Side-chain substitutions in a minibinder against a BrnT family toxin

A binder to this site must cover exposed hydrophobic side chains that lie close to acidic ones, on a surface made of both helix and strand. Burying the greasy groups is favorable, but any carboxylate or backbone group buried with them needs a partner to replace the water it loses. The target is a BrnT family toxin from the Rhizobium/Agrobacterium group, possibly a single domain of it, and the binder is a helical protein of 85 residues. All structures and binding effects described here are predicted by computation, and none is an experimental result.

Target sequence: MKITFDETKRAKTLRERQLDMAHLTIDFFEHATVFEARDDRFMAIGEFDGLAVTVIFKFLGTEAISVISFRRASRKERTWI

Starting binder sequence: SIIEELLEEVLEEEGFDPNSPAEQAVKASIRKTLAEFSEEDAKEVLKYFKAIMKRVFKGGSSAAPFRYAFFIAAAKVREEKARQQ

Modelled complex:
Amino acid sequence: MKITFDETKRAKTLRERQLDMAHLTIDFFEHATVFEARDDRFMAIGEFDGLAVTVIFKFLGTEAISVISFRRASRKERTWI
Amino acid sequence: SIIEELLEEVLEEEGFDPNSPAEQAVKASIRKTLAEFSEEDAKEVLKYFKAIMKRVFKGGSSAAPFRYAFFIAAAKVREEKARQQ
């Protein structure tokens, strides 16, 4: 089981938002509130390091997920935490 | 088996559609993956699966929520087992 991501996007997200995709864990996804989105994507809303965050992801086969976006949760999204 | 009975109970409780080919395919994948675990660990996977299903909101009749919840549950147990070794 692996959490994967594009390294260029990881670097940009860390630089611009101070959120590191590489620090996402199975425990985050276990406790997040998750919505099914279009195009086989999912939105996970939860707490990360005391911050309210939203993670957009998709499955890569049966053994991995790909993190597409990692950002602070909107005010509306925070109501699900 | 006990594992099959527990799986059927969770699926029924969460609105599994036995007439959906997509949902049947996910169920088959779940069974195959559960066979990789000991009976004790498979029970733990199903415990997490049930709990995670309560936090997944779908937009329609989709197999994706079952796939997600089980994927995370199995990963959780594998991670816990790896830490014990």
């Amino acid at each position: 089981m692996k959490i994967t991501f594009d390294e260029t996007k990881r670097a940009k997200t860390l630089r611009e938002r101070q959120l590191d995709m590489a620090h996402l864990t199975i425990d985050f996804f276990e406790h997040a509130t998750v919505f099914e989105a279009r195009d086989d994507r999912f939105m996970a809303i939860g707490e990360f390091d005391g911050l309210a965050v939203t993670v957009i992801f998709k499955f890569l086969g049966t053994e991995a997920i790909s993190v597409i976006s990692f950002r602070r949760a909107s005010r509306k999204e925070r109501t699900w935490i | 088996s006990i594992i099959e009975e527990l799986l059927e109970e969770v699926l029924e409780e969460e609105g599994f559609d036995p007439n959906s080919p997509a949902e049947q395919a996910v169920k088959a994948s779940i069974r195959k993956t559960l066979a990789e675990f000991s009976e004790e660990d498979a029970k733990e996977v199903l415990k997490y699966f049930k709990a995670i299903m309560k936090r997944v909101f779908k937009g329609g009749s989709s197999a994706a929520p079952f796939r997600y919840a089980f994927f995370i549950a199995a990963a959780k147990v594998r991670e816990e087992k790896a830490r014990q070794q």

In the starting model, the binder's fourth helix lies across target residues M1, I26, F29, V34, F42, F57 and F59. The end of its third helix and the following loop meet target E30 and the strand from T33 to E36. Both chains have a phenylalanine numbered 57. Substitutions always refer to the binder, and each design is made from, and compared with, the best design so far.

The first design, R55E/F57M/Y68W/K76M, is expected to reduce affinity greatly. It yields no reliable model of the complex, so only the former contacts can be examined. Binder R55 and Y68 hydrogen-bond to the target backbone at E30 and F29, binder F57 rests on the target strand, and K76 forms salt bridges with target D27 and E30. Disturbing all of these while adding negative charge near E30 plausibly asks too much of the interface.

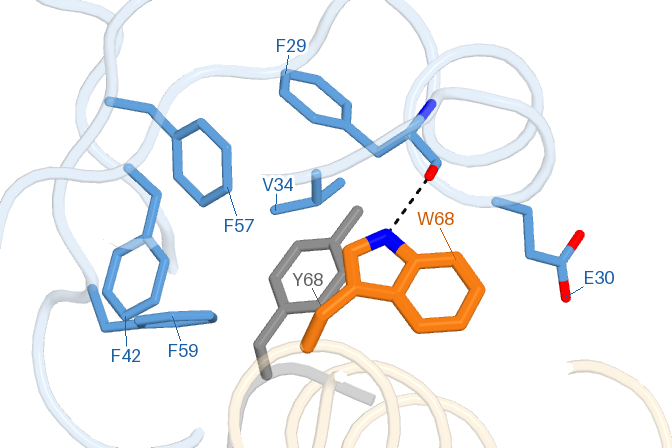
Y68W near target F29, V34, F57 and F59, with the old side chain gray, the new one orange and target residues blue. In every panel, a dashed line is a polar contact in that particular model; the text counts only contacts that most of the models share.

With V56I/F57M/K76E/E79K, predicted binding is sharply reduced, and the binder again cannot be placed with confidence. E79K would remove a like charge near target D27, but K76E puts a carboxylate where lysine pairs with D27 and E30. Repulsion there, or the loss of the binder's ring against target T33, F35 and W80, could be responsible.

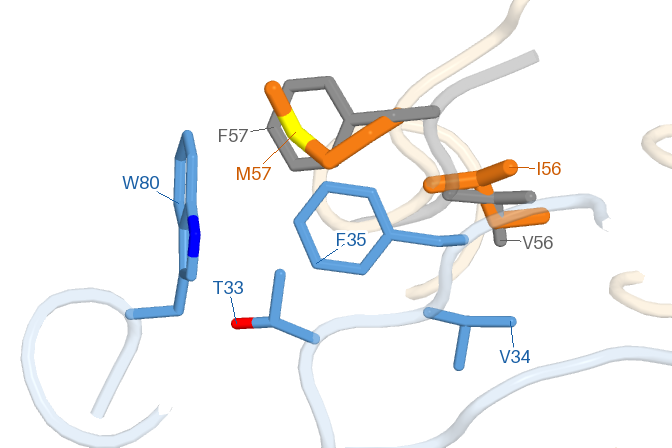
F57M and V56I beside target T33, V34, F35 and W80.

V56L/A64Y comes out far behind in the prediction. Both new side chains find contacts: L56 in the loop sits more fully against target V34, and Y64 in the fourth helix extends from target F42 to V34 and E36, hydrogen-bonding to the V34 backbone. However, binder F57 loses its own backbone bond to V34, and binder Y48 and R55 lose their packing against target E30 and H31. The added bulk may displace the binder from its original seat.

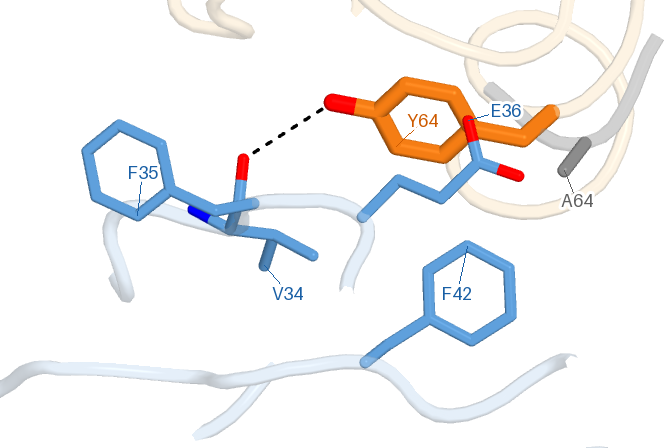
A64Y with target V34, F35, E36 and F42.

R55S/P65H/Y68M/I72R is markedly inferior by the score and gives no dependable pose. It removes the ring and hydroxyl of binder Y68, and puts a charged arginine where I72 lies against target F29 and E30. Either could upset the hydrophobic center of the interface, although their effects cannot be separated from the changes at 55 and 65.

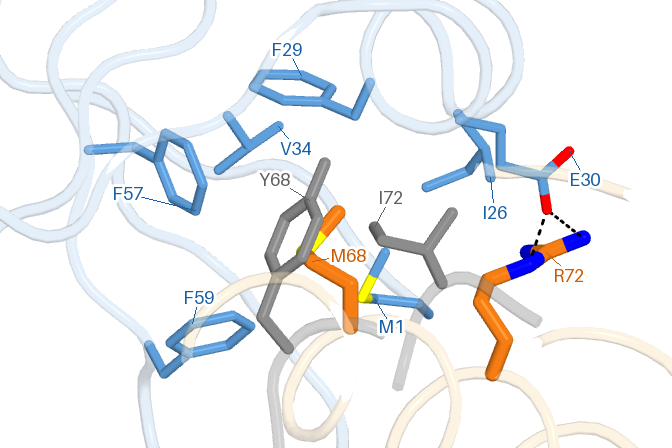
Y68M and I72R among target I26, F29, E30, V34, F57 and F59.

For Y48E/F57R/S62G/F71S, predicted binding is much reduced. Binder E48 and G62 give up contacts with target E30 and E36, respectively. R57 keeps target T33 and bonds to the backbone of I81, but abandons F35, W80 and the backbone pairing with the strand. Binder F71 covers target M1, F59 and T62 through I65, whereas serine only grazes part of that patch. A new salt bridge from binder R55 to target E30 apparently cannot repay so much lost packing.

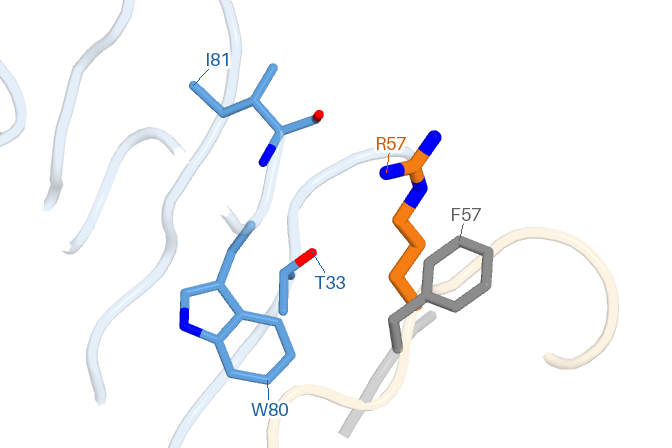
F57R near target T33, W80 and I81, with the old binder superposed on the new pose.

V56I/F57L is expected to reduce affinity substantially. Binder I56 is as marginal against target V34 as the valine, and L57 still reaches target T33, F35 and W80. The backbone bond from position 57 to target E36 disappears, and a hydrogen bond from binder R55 shifts from target E30 to H31. These changes seem small for so large an effect. A flat ring may fit F35 and W80 better than a branched chain does, but the substitution at 56 could also contribute.

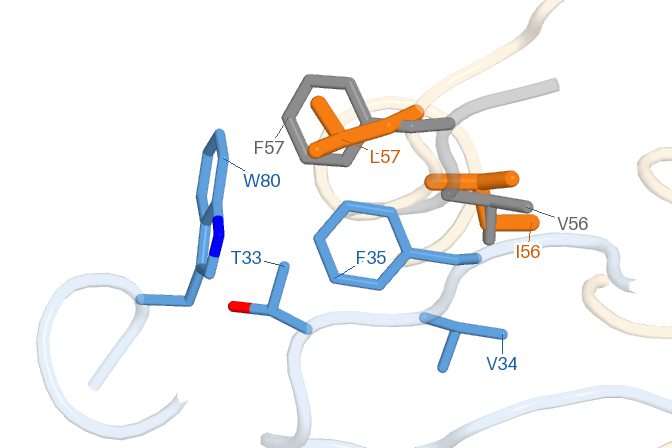
F57L and V56I next to target T33, V34, F35 and W80.

A74V comes out ahead in the prediction. Neither alanine nor valine at this position in the fourth helix makes lasting contact with the target. Elsewhere, the backbone of binder G59 gains a hydrogen bond to target E36, and binder A64 now touches the same residue. The benefit is presumably indirect, perhaps through packing within the binder. A74V is carried forward.

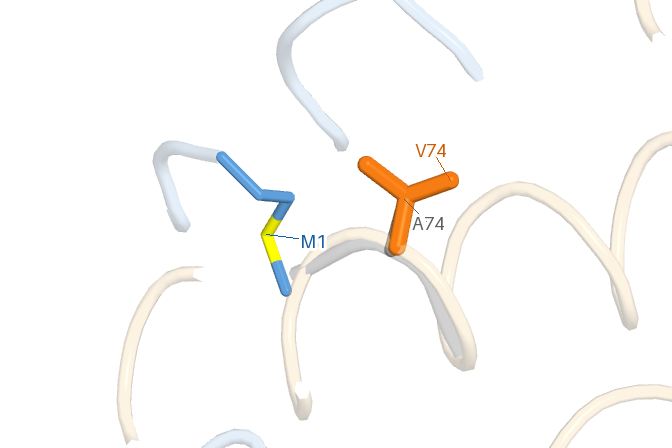
A74V shown with target M1.

With K76L/E79K, predicted binding is greatly reduced. Binder L76 keeps the lysine's nonpolar contacts with target I26 and E30 but cannot form its salt bridges to D27 and E30. K79, a turn further along the helix, pairs with D27 alone, and binder Y48 and I52 also lose contact with E30. Moving the positive charge thus appears to leave target E30 poorly accommodated.

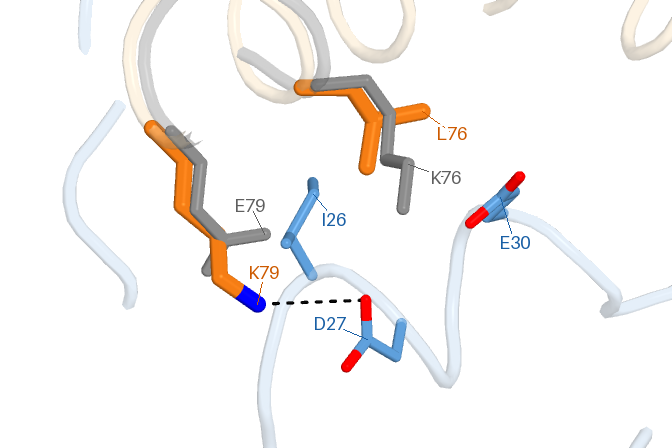
K76L and E79K facing target I26, D27 and E30.

R67I/Y68M falls far behind in the prediction. Binder R67 lies along target F59 and hydrogen-bonds to the backbone of G61, whereas isoleucine only brushes F59. M68 still meets target V34, F57 and F59, but lacks the hydroxyl that bonds to the F29 backbone. The result suggests that hydrophobic contact alone is insufficient along this part of the helix.

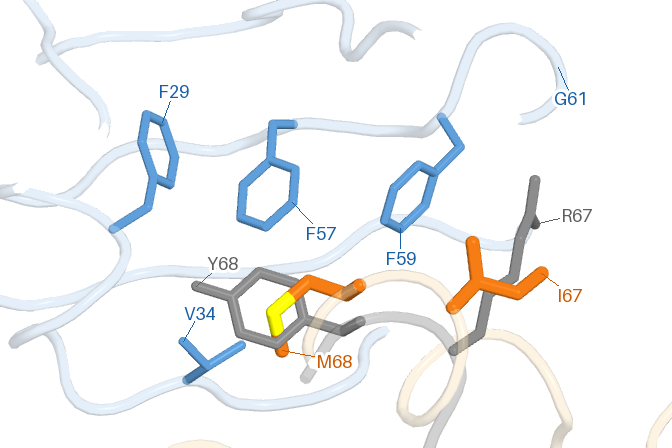
Y68M and R67I with target F29, V34, F57, F59 and G61.

R55M/S61A/A75R/K76I is far inferior by the score, and no trustworthy complex is obtained. Methionine cannot reproduce the side-chain bond from binder R55 to the target E30 backbone, and isoleucine cannot maintain the salt bridges of K76. Arginine at 75 must also fit where an alanine sits against target M1 and I26. Crowding and lost charge pairing are both possible causes.

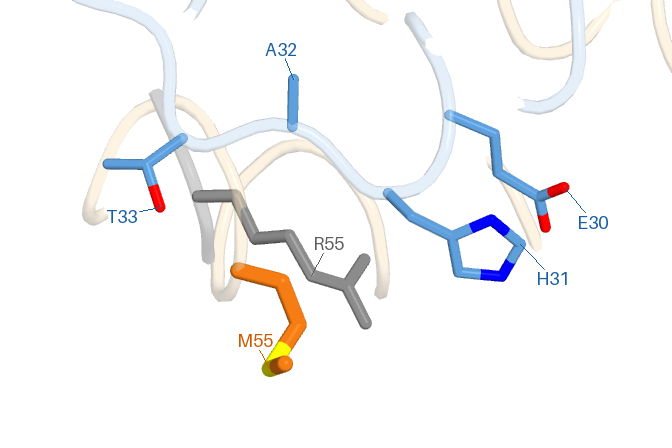
R55M near target E30, H31, A32 and T33, with the variant superposed on the earlier design's pose.

R67E/K76S is expected to reduce affinity by a wide margin. Binder E67 loses the bond to target G61 and most of the contact with F59. S76 can hydrogen-bond to target E30, but no longer reaches I26 or D27. Both substitutions also make the binder more negative, which probably suits this acidic surface poorly.

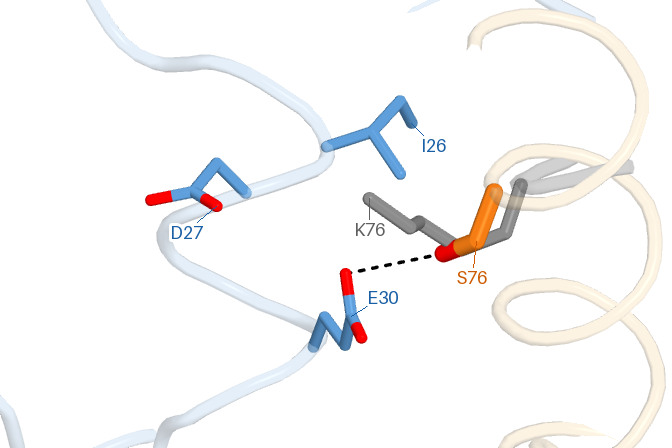
K76S opposite target I26, D27 and E30.

With R55N/F71M, predicted binding is improved. Binder N55, at the end of the third helix, keeps the backbone bond to target V34 while dropping the arginine's contacts with E30 and H31. M71 retains target M1, F59, T62 and E63 but releases A64 and I65. Binder I72 gains contact with target M1, and a hydrogen bond from binder S62 to target E36 replaces the loop's backbone bonds to that residue. The contacts do not readily explain the gain or assign it to either substitution. Both are carried forward.

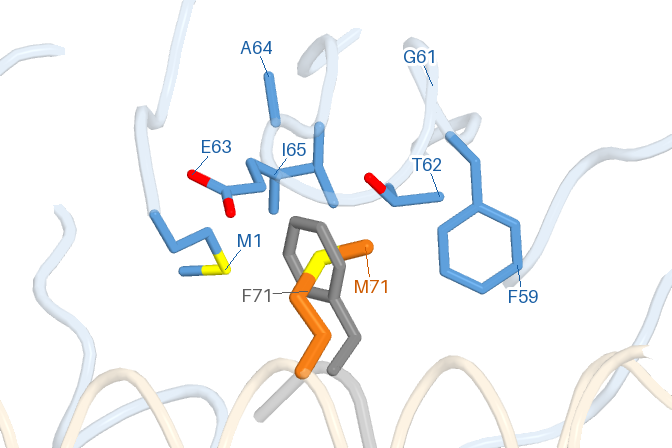
F71M against target M1, F59 and G61 through I65.

M71Y is inferior by the score. The tyrosine contacts target M1, F59 and T62 but, unlike methionine, misses E63. The salt bridge from binder R78 to target E63 is also lost, as is the contact of binder I72 with target M1. In this background, the rigid ring may fit the target loop less easily than a flexible chain.

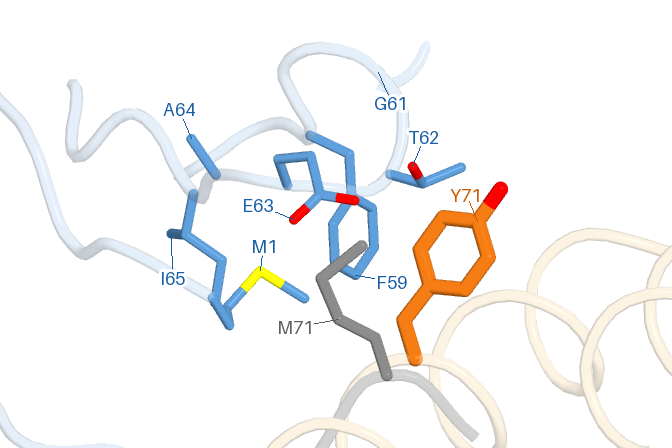
M71Y against target M1, F59 and G61 through I65.

N55S/F57L/A64R/I72L comes out well behind in the prediction, with no credible placement of the binder. It removes the binder's ring from target F35 and W80, puts a long charged chain where alanine meets target F42, and reshapes the contact with target M1, F29 and E30. The result echoes the earlier designs that alter binder 57 or enlarge 64, without isolating either effect.

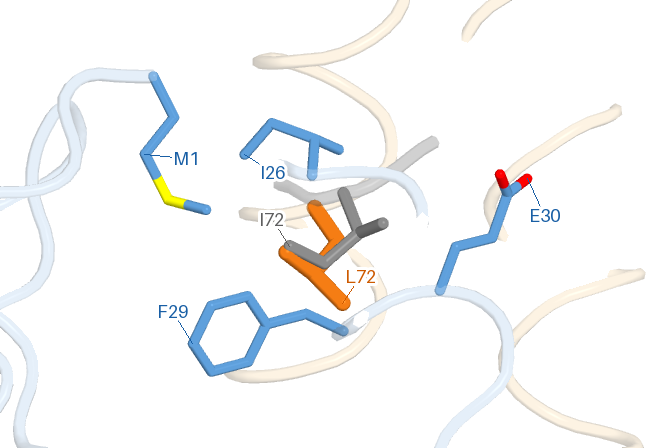
I72L near target M1, I26, F29 and E30.

E23Q/A69G/M71Y/K81I is expected to enhance affinity. Binder positions 23, 69 and 81 make no persistent target contact before or after, and Y71 touches only target F59 and T62. The bridge from binder R78 to target E63 is again lost, and I72 leaves target M1. This time, however, binder Y68 reaches target F42, I72 reaches F59, and A64 reaches E36. Since M71Y alone is predicted to be unfavorable, the gain probably depends on one or more of its companions. Glycine at 69 might let the helix settle differently, but that is untested. All four substitutions are carried forward.

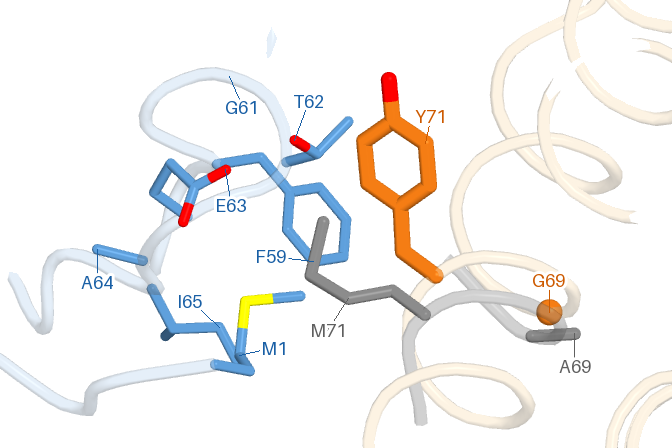
M71Y and A69G with target M1, F59 and G61 through I65.

A75G leaves predicted binding essentially unchanged. Without its methyl group, this binder position only skims target M1 and I26, while binder I72 picks up contact with I26 and E79 no longer lies close to target D27. These shifts may offset one another. The best design so far keeps its alanine.

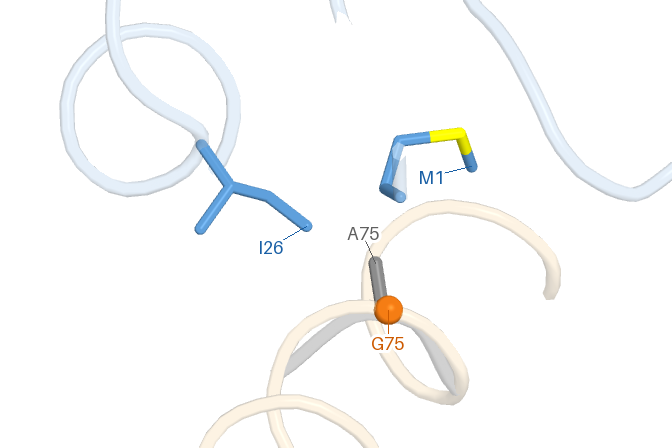
A75G beside target M1 and I26.

With Y68W/E79D, predicted binding is strongly reduced. Binder W68 contacts target F29, V34, F57 and F59, but loses F42 and the hydrogen bond to the F29 backbone. Its neighbor I72 trades target F29 and F59 for M1, suggesting that the larger ring disturbs the local fit. The shorter D79 no longer touches target I26, which may add to the loss.

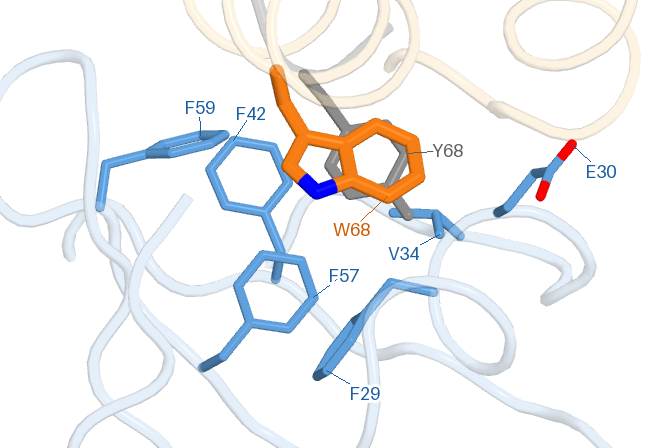
Y68W among target F29, E30, V34, F42, F57 and F59.

The best design overall is therefore the one produced by E23Q/A69G/M71Y/K81I. Relative to the start it carries E23Q/R55N/A69G/F71Y/A74V/K81I, its predicted binding is greatly improved, and its interface is modelled with confidence.

Final binder sequence: SIIEELLEEVLEEEGFDPNSPAQQAVKASIRKTLAEFSEEDAKEVLKYFKAIMKNVFKGGSSAAPFRYGFYIAVAKVREEIARQQ

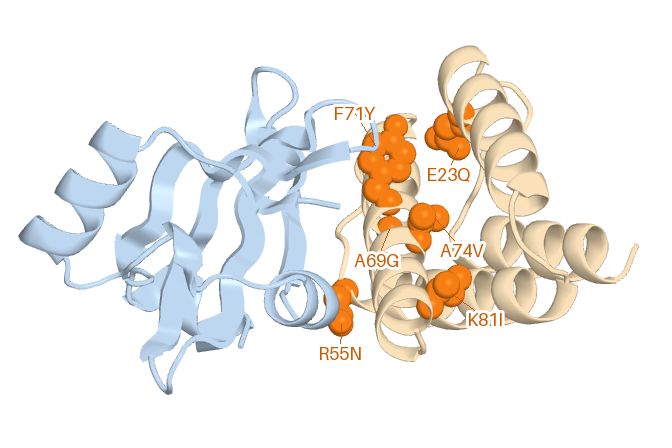
The final complex, with the target pale blue, the binder pale orange and side chains that differ from the start as orange spheres.

For this target, the predictions favor a hydrophobic center with well-placed polar partners. Tyrosine at binder 68 covers target V34, F42, F57 and F59 while bonding to the F29 backbone, with isoleucine at 72 alongside. Phenylalanine at binder 57 covers target T33, F35 and W80, and the backbone at 55 and 57 pairs with target V34. Lysine at binder 76 meets target D27 and E30, with Y48 and I52 also shielding E30. Every design that replaces 57, 68 or 76 is predicted to bind much more weakly, although each contains other substitutions as well.

The predictions also favor small residues at binder 64 and 75 and a sizeable, largely nonpolar one at 71, where the preferred shape seems to depend on context. Position 55 can do without arginine, and positions that make no target contact, such as 74, can still improve predicted binding. The changes to avoid, on this computed evidence, are added bulk near target V34 and F42, removal of the binder's rings at 57 and 68, and loss of the positive charge that faces target D27 and E30.